The site treated here is a groove-like problem in mixed chemistry: two stretches of helix, crowded with arginine and lysine, with a few leucines and an isoleucine between them and some glutamates scattered about. A binder has to answer the positive charge without adding more of its own, and still cover the greasy patches. The target is prefoldin subunit alpha, part of a chaperone that hands unfolded proteins to a larger folding machine.

Target sequence: MGKKNLAMDPAKKVEDEFRRLSIEIRLLEETARTLQSRLNLVNTAIADMTYAHSTLEGLEEKKEGSELLIHVGGNSYIRAKLHEPDKVIVGMGAGVSIDKTLGDAKEIIKKRFEGLGETRKSLEQRFSQVAQKINEDQAMLEELAAELRKGKASQNV

Starting binder, 67 residues: SSNFTLEEAKELITDIYKGWESFVSDGAGNSAEIRAEAESLLKKALKAKSPEEVDRYRRQMIDVMAR

Here is the predicted structure of the unmutated complex.
Amino acid sequence: MGKKNLAMDPAKKVEDEFRRLSIEIRLLEETARTLQSRLNLVNTAIADMTYAHSTLEGLEEKKEGSELLIHVGGNSYIRAKLHEPDKVIVGMGAGVSIDKTLGDAKEIIKKRFEGLGETRKSLEQRFSQVAQKINEDQAMLEELAAELRKGKASQNV
Amino acid sequence: SSNFTLEEAKELITDIYKGWESFVSDGAGNSAEIRAEAESLLKKALKAKSPEEVDRYRRQMIDVMAR
Repeated sequence: MGKKNLAMDPAKKVEDEFRRLSIEIRLLEETARTLQSRLNLVNTAIADMTYAHSTLEGLEEKKEGSELLIHVGGNSYIRAKLHEPDKVIVGMGAGVSIDKTLGDAKEIIKKRFEGLGETRKSLEQRFSQVAQKINEDQAMLEELAAELRKGKASQNV
Repeated sequence: SSNFTLEEAKELITDIYKGWESFVSDGAGNSAEIRAEAESLLKKALKAKSPEEVDRYRRQMIDVMAR
């Protein structure tokens, strides 16, 4: 005769699925924390680009020799005079900075802002997917927990 | 059950793998064998043609990560 077909008993299958979902929820929660940390960094970078854009707009109305206040920390400033008002030194990465016109610098900042916005949108969409899966898994976990309690109550007559 | 598209399912398993890979202090997968097996399942999932197939690989990958 053939070998016995040993299927896992129904209670063991429920216990194994409960354990698997518990592990998955933990991993999804770690993923969600990672995505939130990345969103925080992107939001900080977006705020920085927004400030840079506002500053460059303010420079458009300034002339050679216009007085500026340069922040030096500790809520303190020095007075300076604007030199070459239509040129801006823009960091390009890898420790490199180059001279750009004010218009070109604004365009670079705008493109960086737009790229950060796309990254933020992608991270938000991924976070939403992870959150949805957590909610689905938690609901299933509650169903399995109730099934396990019901089975144990039947055994403890 | 979720109604994730194929691409959303692939994004989810990828995010789970990356989150697990960065996991160091909680007694997470500690052998080159476990990492290689999880990565193999990820690669198979990324070649899958349906969300259901991706989900099957995700379940297998969770079992590997739980070792």

On the target, one stretch runs from Arg19 to Thr31 and includes Ile23, Glu24, Leu27 and Leu28; the other runs from Arg126 to Glu136 and includes Gln129 and Lys133. The binder meets them mainly with helix 1, helix 3 and the loop at its start. All structures and effects below were computed, not measured, so whether any of these designs really binds is unknown. Each mutant was built on the current lead, which at first was the starting binder.

## Mutant 1: E8Q and L12M

After E8Q and L12M, the binder was predicted to show a gain in affinity over the current lead, and it became the new lead. Both positions lie on helix 1. Gln8 kept the contact that Glu8 had made with the target's Gln129. Leu12 had rested on the target's Val130 and Lys133; Met12 touched Leu28, Gln129 and Lys133. Methionine's longer, flexible side chain may explain the wider reach, though the two mutations were not separated.

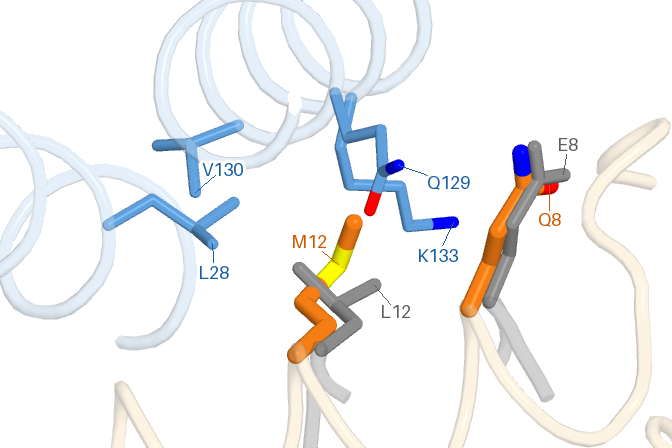
The old side chains (gray) and the new ones (orange) of E8Q and L12M are shown near the target's Leu28, Gln129, Val130 and Lys133 (blue). Here and below, any dashes link polar atoms that lie close in one sampled model; only those that persist from model to model count as bonds in the text.

## Mutant 2: E11K and I16T

With E11K and I16T, the predicted affinity of the binder for the target fell sharply, and the current lead stayed. On helix 1, Glu11 had lain against the target's Arg126, and Ile16 against Leu27 and Leu28. The model could not place the mutant reliably, so there are no new contacts to read. A likely factor is charge: Lys11 would bring a second positive group towards Arg126.

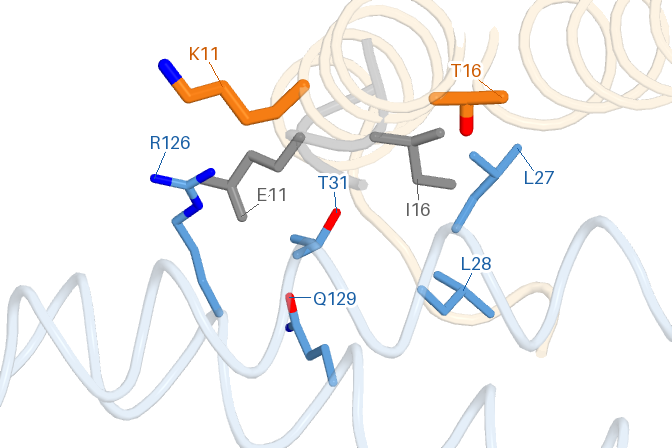
E11K and I16T are shown with the target's Leu27, Leu28, Thr31, Arg126 and Gln129.

## Mutant 3: M12Y and D63V

M12Y and D63V were tried together; binding to the target dropped steeply, per the model, and the lead was kept. Met12 had touched the target's Leu28, Gln129 and Lys133, while Asp63, on helix 3, had formed a salt bridge with Arg20. No trustworthy pose came back for the mutant. Tyrosine's bulky, rigid ring may not have fitted where a flexible methionine had been.

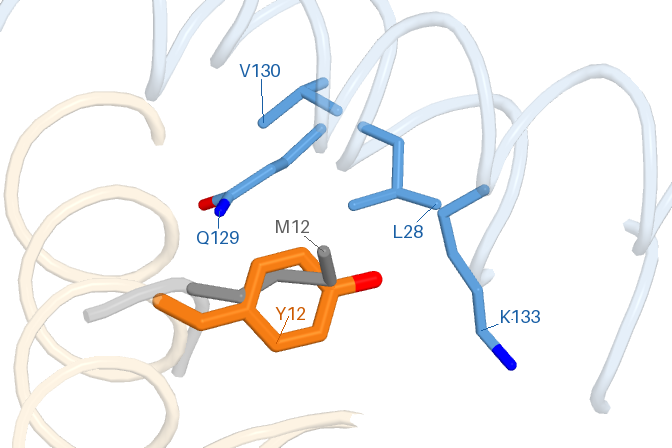
M12Y is shown beside the target's Leu28, Gln129, Val130 and Lys133.

## Mutant 4: D15F and D63A

After D15F and D63A, the binder was predicted to show a large loss in affinity relative to the current lead, which remained in place. Asp15 on helix 1 and Asp63 on helix 3 had each held a salt bridge, the first with the target's Arg126 and the second with its Arg20. The mutant's placement was too uncertain to show what replaced them. Neither phenylalanine nor alanine carries a charge to pair with arginine, which probably counted against the pair.

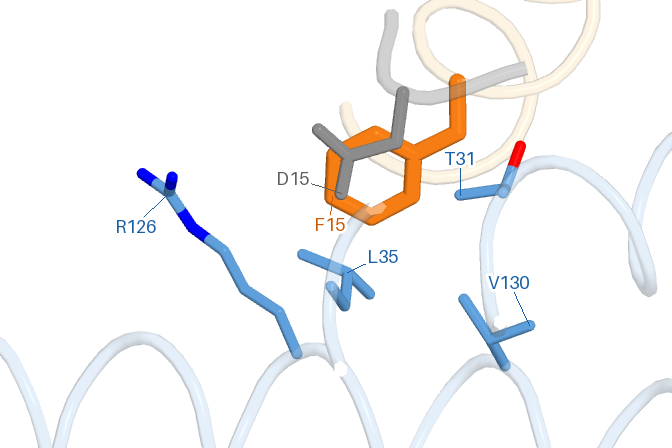
D15F is shown with the target's Thr31, Leu35, Arg126 and Val130.

## Mutant 5: Q8K and E11F

With Q8K and E11F, the affinity of the binder for the target was predicted to fall by a large margin, so the lead did not change. Gln8 had touched the target's Gln129, and Glu11 its Arg126; neither Lys8 nor Phe11 kept a lasting contact. The whole binder shifted. Phe4 lost its hold on the target's Gln129 and Lys133, although Ile16 gained contact with Glu24 and the backbone of Asp15 hydrogen-bonded to Thr31. Lys8 added positive charge to an already positive region, a plausible cause of the trouble.

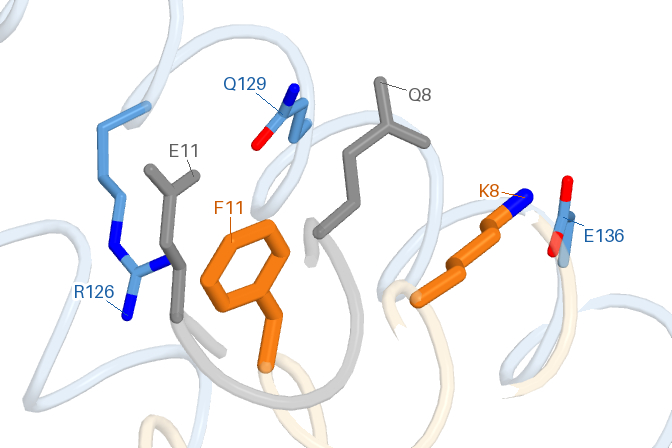
Q8K and E11F are shown near the target's Arg126, Gln129 and Glu136.

## Mutant 6: R59I and I62K

R59I and I62K were tried next; binding to the target dropped heavily, per the model, and the lead stood. Both sit on helix 3. Arg59 had paired with the target's Glu17 while lying uncomfortably close to its Arg20, and Ile62 had covered Ile23 and Glu24. The mutant had no dependable pose. One possible cost was putting lysine's charge where isoleucine had met the nonpolar Ile23.

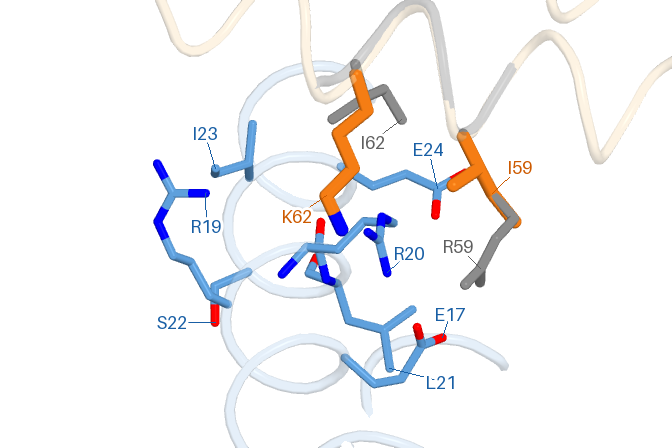
R59I and I62K, laid onto the earlier design's pose, are shown around the target's Glu17, Arg19, Arg20, Leu21, Ser22, Ile23 and Glu24.

## Mutant 7: Q8T and A66I

After Q8T and A66I, the binder was predicted to show a marked loss in affinity relative to the current lead, which was retained. Gln8 had touched the target's Gln129. Ala66, near the end of helix 3, had only grazed Arg19 and Ile23. The model gave no pose worth interpreting. Isoleucine is much larger than alanine, so crowding at position 66 is possible, but Q8T could equally be responsible.

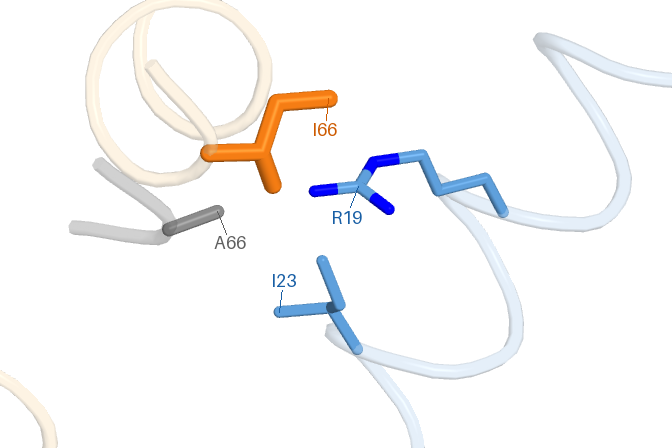
A66I is shown beside the target's Arg19 and Ile23.

## Mutant 8: M12L and D63S

With M12L and D63S, the predicted affinity of the binder for the target fell, and the lead was unchanged. Leu12 kept the target's Lys133 but lost Leu28 and Gln129. Ser63 only brushed Arg20, where Asp63 had made a salt bridge. Phe4 also lost Lys133, while the backbone of Ala66 gained a hydrogen bond to Arg19. Leucine's shorter side chain may account for the narrower contact at position 12.

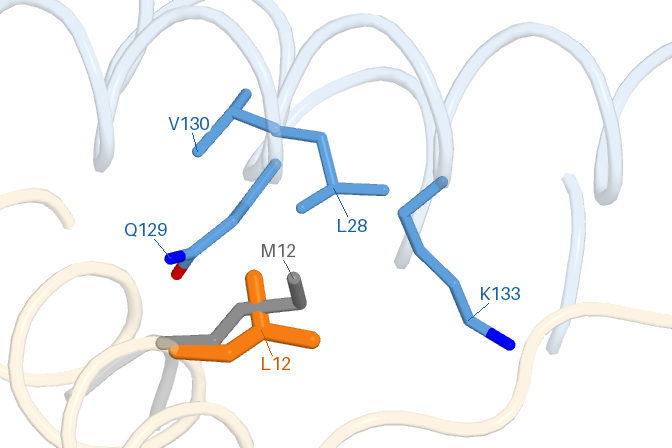
M12L is shown near the target's Leu28, Gln129, Val130 and Lys133.

## Mutant 9: D15N and R59Q

D15N and R59Q were tried together; binding to the target dropped far, per the model, leaving the lead as it was. Asp15 had paired with the target's Arg126, and Arg59 had paired with Glu17 while crowding Arg20. The predicted pose was too unsure to give new contacts. Asparagine is close to aspartate in size but has no charge, so losing the attraction to Arg126 may have mattered.

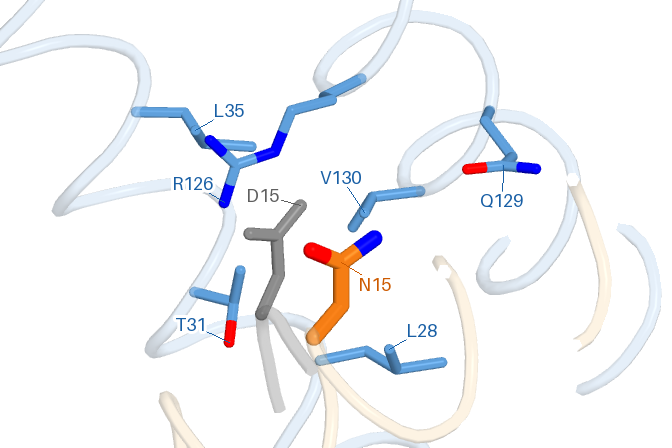
D15N is shown with the target's Leu28, Thr31, Leu35, Arg126, Gln129 and Val130.

## Mutant 10: S2R and R59Y

After S2R and R59Y, the binder was predicted to show a loss in affinity relative to the current lead, which was kept. Ser2, in the opening loop, had just reached the target's Glu136; Arg2 made no lasting contact, despite its opposite charge. On helix 3, Tyr59 still lay against Arg20 but gave up the salt bridge with Glu17. Ala66 gained contact with Ile23. These contacts do not clearly explain the loss.

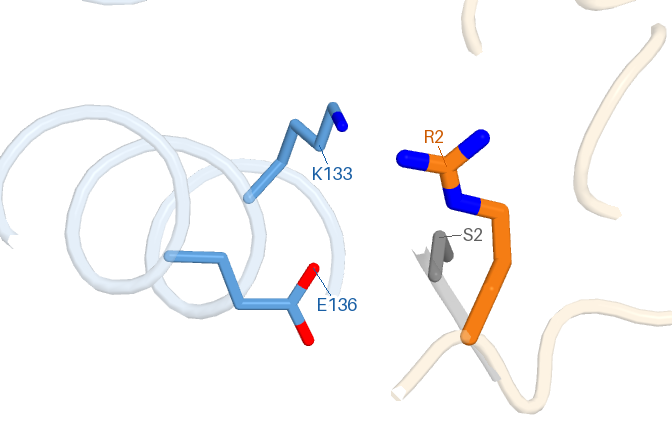
S2R is shown near the target's Lys133 and Glu136.

## Mutant 11: G19A and R59E

With G19A and R59E, the affinity of the binder for the target was predicted to rise, and this mutant became the current lead. On helix 1, Gly19 had scarcely met the target's Glu30, whereas Ala19 rested on both Leu27 and Glu30. On helix 3, Glu59 kept contact with Arg20 but lost Arg59's salt bridge with Glu17. The backbone of Asp15 also hydrogen-bonded to Thr31. A negative side chain probably suits Arg20 better than a positive one, but G19A may share the credit.

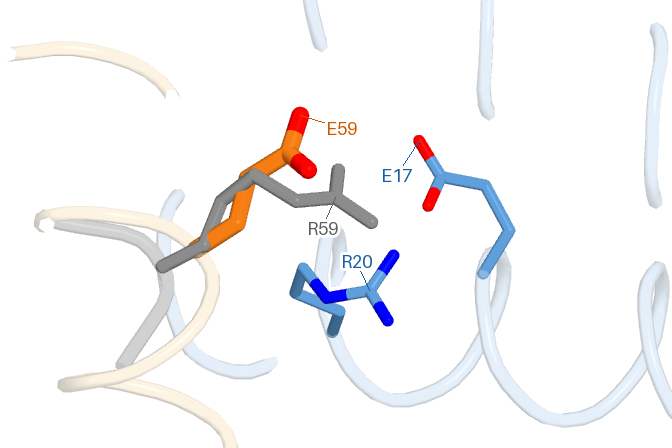
R59E is shown beside the target's Glu17 and Arg20.

## Mutant 12: I62T and D63S

I62T and D63S were tried on the new lead; binding to the target rose, per the model, and the mutant took over as lead. Ile62 had covered the target's Arg20, Ile23 and Glu24. Thr62 gave up Ile23, kept Glu24 and formed a hydrogen bond with Arg20. Ser63 lost Asp63's salt bridge with Arg20 but still rested on it, and Ala66 gained contact with Arg19. Threonine's polarity may suit this charged corner, though the mutations were made together.

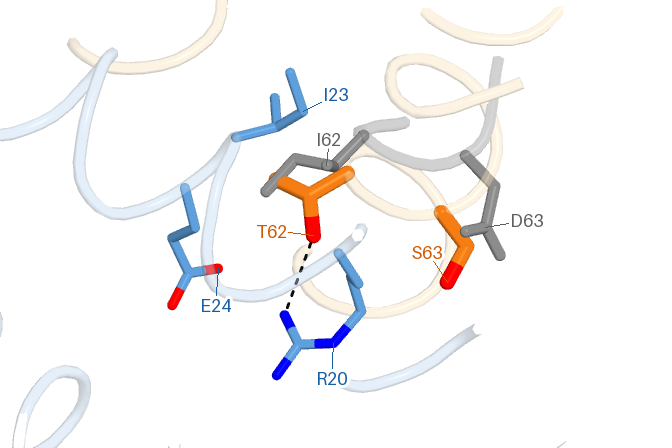
I62T and D63S are shown around the target's Arg20, Ile23 and Glu24.

## Mutant 13: E11S and M12Q

After E11S and M12Q, the binder was predicted to show a loss in affinity relative to the current lead, which was not replaced. Glu11 had both touched and paired with the target's Arg126; Ser11 barely reached it. Gln12 kept only faint contact with Leu28, Gln129 and Lys133, all of which Met12 had covered well. Ser2 also lost its hydrogen bond to Glu136. Glutamine is polar, so it may suit Leu28 less than methionine does.

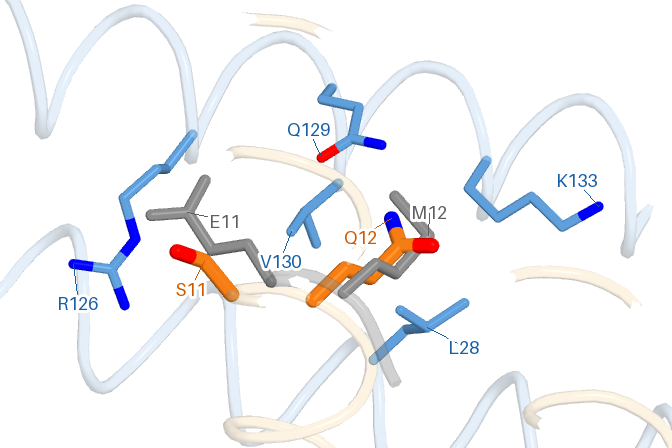
E11S and M12Q are shown near the target's Leu28, Arg126, Gln129, Val130 and Lys133.

## Mutant 14: F4L and D15H

With F4L and D15H, the predicted affinity of the binder for the target fell, so the lead held. In the opening loop, Phe4 had covered the target's Gln129, Gln132 and Lys133; Leu4 kept only Gln129. His15 still touched Thr31 but lost the salt bridge with Arg126. Elsewhere, Ser2, Glu11 and Met12 each lost a contact, while Thr62 gained one with Arg20. Histidine cannot supply aspartate's negative charge, a probable part of the loss.

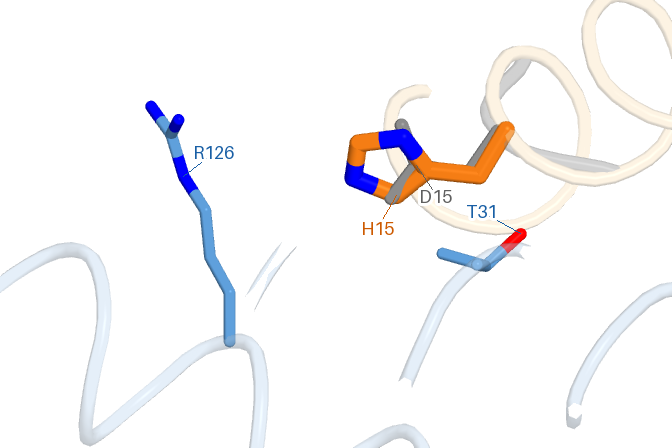
D15H is shown beside the target's Thr31 and Arg126.

## Mutant 15: I16T and A19I

I16T and A19I were tried together; binding to the target dropped drastically, per the model, and the lead remained. Ile16 had covered the target's Leu27 and Leu28, and Ala19 had rested on Leu27 and Glu30. No firm pose emerged for the mutant. Threonine is more polar than isoleucine and so probably a poorer match for the two leucines, but the larger side chain at position 19 may also have done harm.

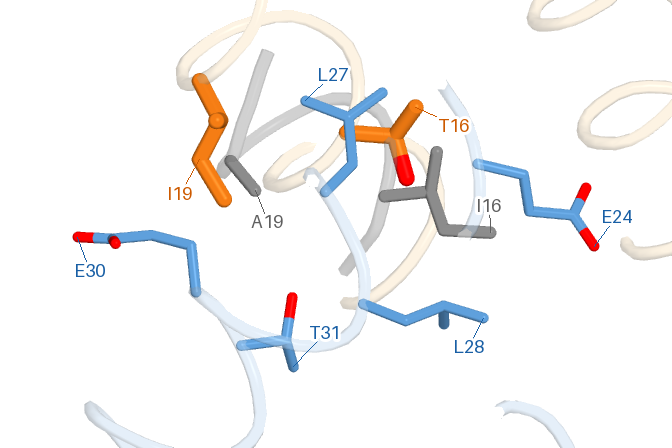
I16T and A19I are shown with the target's Glu24, Leu27, Leu28, Glu30 and Thr31.

## Mutant 16: E11T and F23A

After E11T and F23A, the binder was predicted to show near parity in affinity with the current lead, which was kept. Thr11 still touched the target's Arg126, without Glu11's salt bridge. Phe23, further along helix 1, had covered Leu27 and Glu30; Ala23 made no lasting contact. Either these interactions contributed little or one change offset the other; the contacts cannot say which.

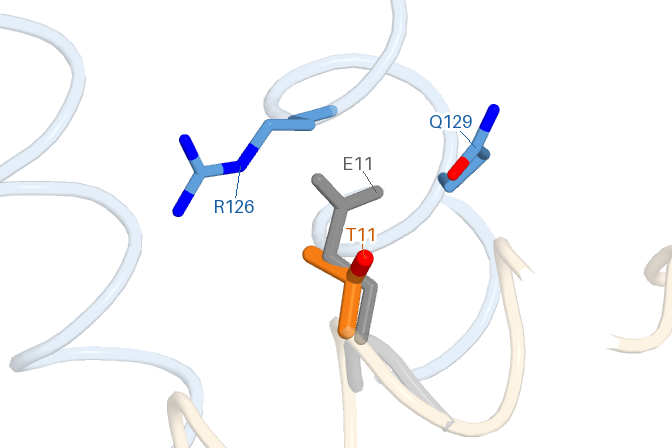
E11T is shown near the target's Arg126 and Gln129.

## Mutant 17: S1T and F23Y

With S1T and F23Y, the affinity of the binder for the target was predicted to stay about where it was, and the lead was not replaced. Thr1 grazed the target's Glu136 just as Ser1 had. Tyr23 lost Phe23's contacts with Leu27 and Glu30 and only skimmed Arg26. Position 23 perhaps lies where the interface is forgiving.

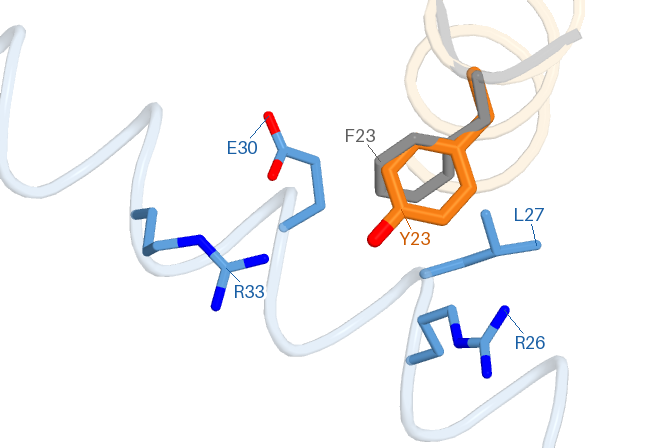
F23Y is shown with the target's Arg26, Leu27, Glu30 and Arg33.

## Mutant 18: M12I and R58L

M12I and R58L were tried together; binding to the target dropped severely, per the model, and the lead was retained. Met12 had covered the target's Leu28, Gln129 and Lys133. Arg58, on helix 3, had paired with Glu24 despite having Arg20 and Lys133 nearby. The mutant could not be placed with any certainty. Leucine has no charge to offer Glu24, one likely reason for the fall.

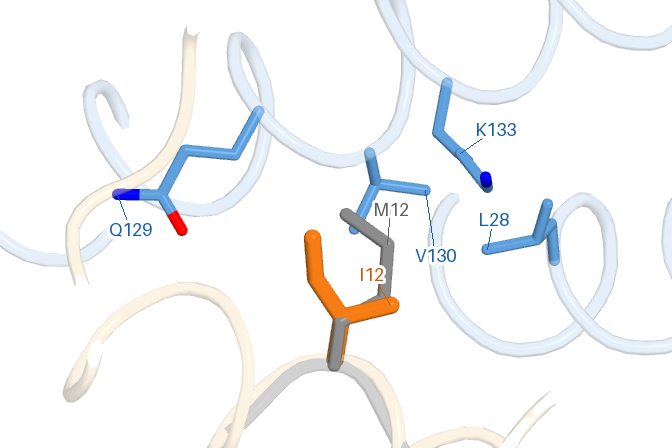
M12I is shown beside the target's Leu28, Gln129, Val130 and Lys133.

## Mutant 19: S2Y and T62Y

After S2Y and T62Y, the binder was predicted to show a severe loss in affinity relative to the current lead, which stayed. Ser2 had hydrogen-bonded to the target's Glu136, and Thr62 to its Arg20 while also touching Glu24. The mutant's pose was too doubtful to read. Tyrosine is far larger than either residue it replaced, so crowding is a reasonable suspicion.

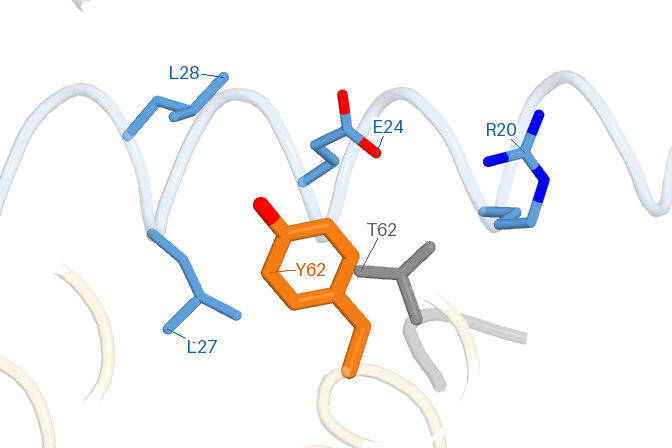
T62Y is shown near the target's Arg20, Glu24, Leu27 and Leu28.

## The best design

The best design was mutant 12, which carries E8Q, L12M, G19A, R59E, I62T and D63S. Its affinity was predicted to be far better than that of the starting binder.

Final binder: SSNFTLEQAKEMITDIYKAWESFVSDGAGNSAEIRAEAESLLKKALKAKSPEEVDRYREQMTSVMAR

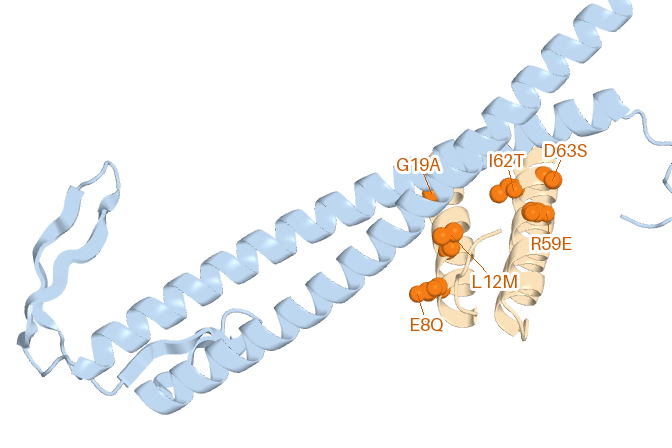
The whole final complex is shown with the target in pale blue, the binder in pale orange and the side chains that differ from the start as orange spheres.

## What this site favors

The predictions favor a binder whose helix 1 carries most of the interface. Position 15 calls for a negative side chain facing the target's Arg126: Phe, Asn and His all accompanied losses. Position 12 favors a long, flexible, nonpolar one, since Tyr, Leu, Gln and Ile all fared worse than Met. Position 16 favors a greasy residue against Leu27 and Leu28, as Thr fell far behind twice. Every one of these changes had a partner, so the lessons are strong hints, not proofs.

Other positions are less settled. Glu11 faces Arg126 well, and Lys or Phe there went with large losses, yet Thr held level alongside F23A. Position 23 itself seems tolerant. At position 8, Gln is favored over Lys or Thr, and in the loop, Phe4 over Leu and a small Ser2 over Arg or Tyr.

On helix 3, the target's Arg20 appears to favor Glu at position 59, where Arg, Ile, Gln and Tyr did less well, and a small polar Thr at 62, not Lys or Tyr. Ser63 succeeded beside Thr62 but not beside Leu12, so the salt bridge from Asp63 seems dispensable in the right setting. Arg58 is worth keeping for Glu24. Small alanines at 19 and 66 look safer than isoleucine.

What to avoid, on these predictions, is extra positive charge facing Arg126, polar residues over the leucines, and bulky side chains where small ones already fit.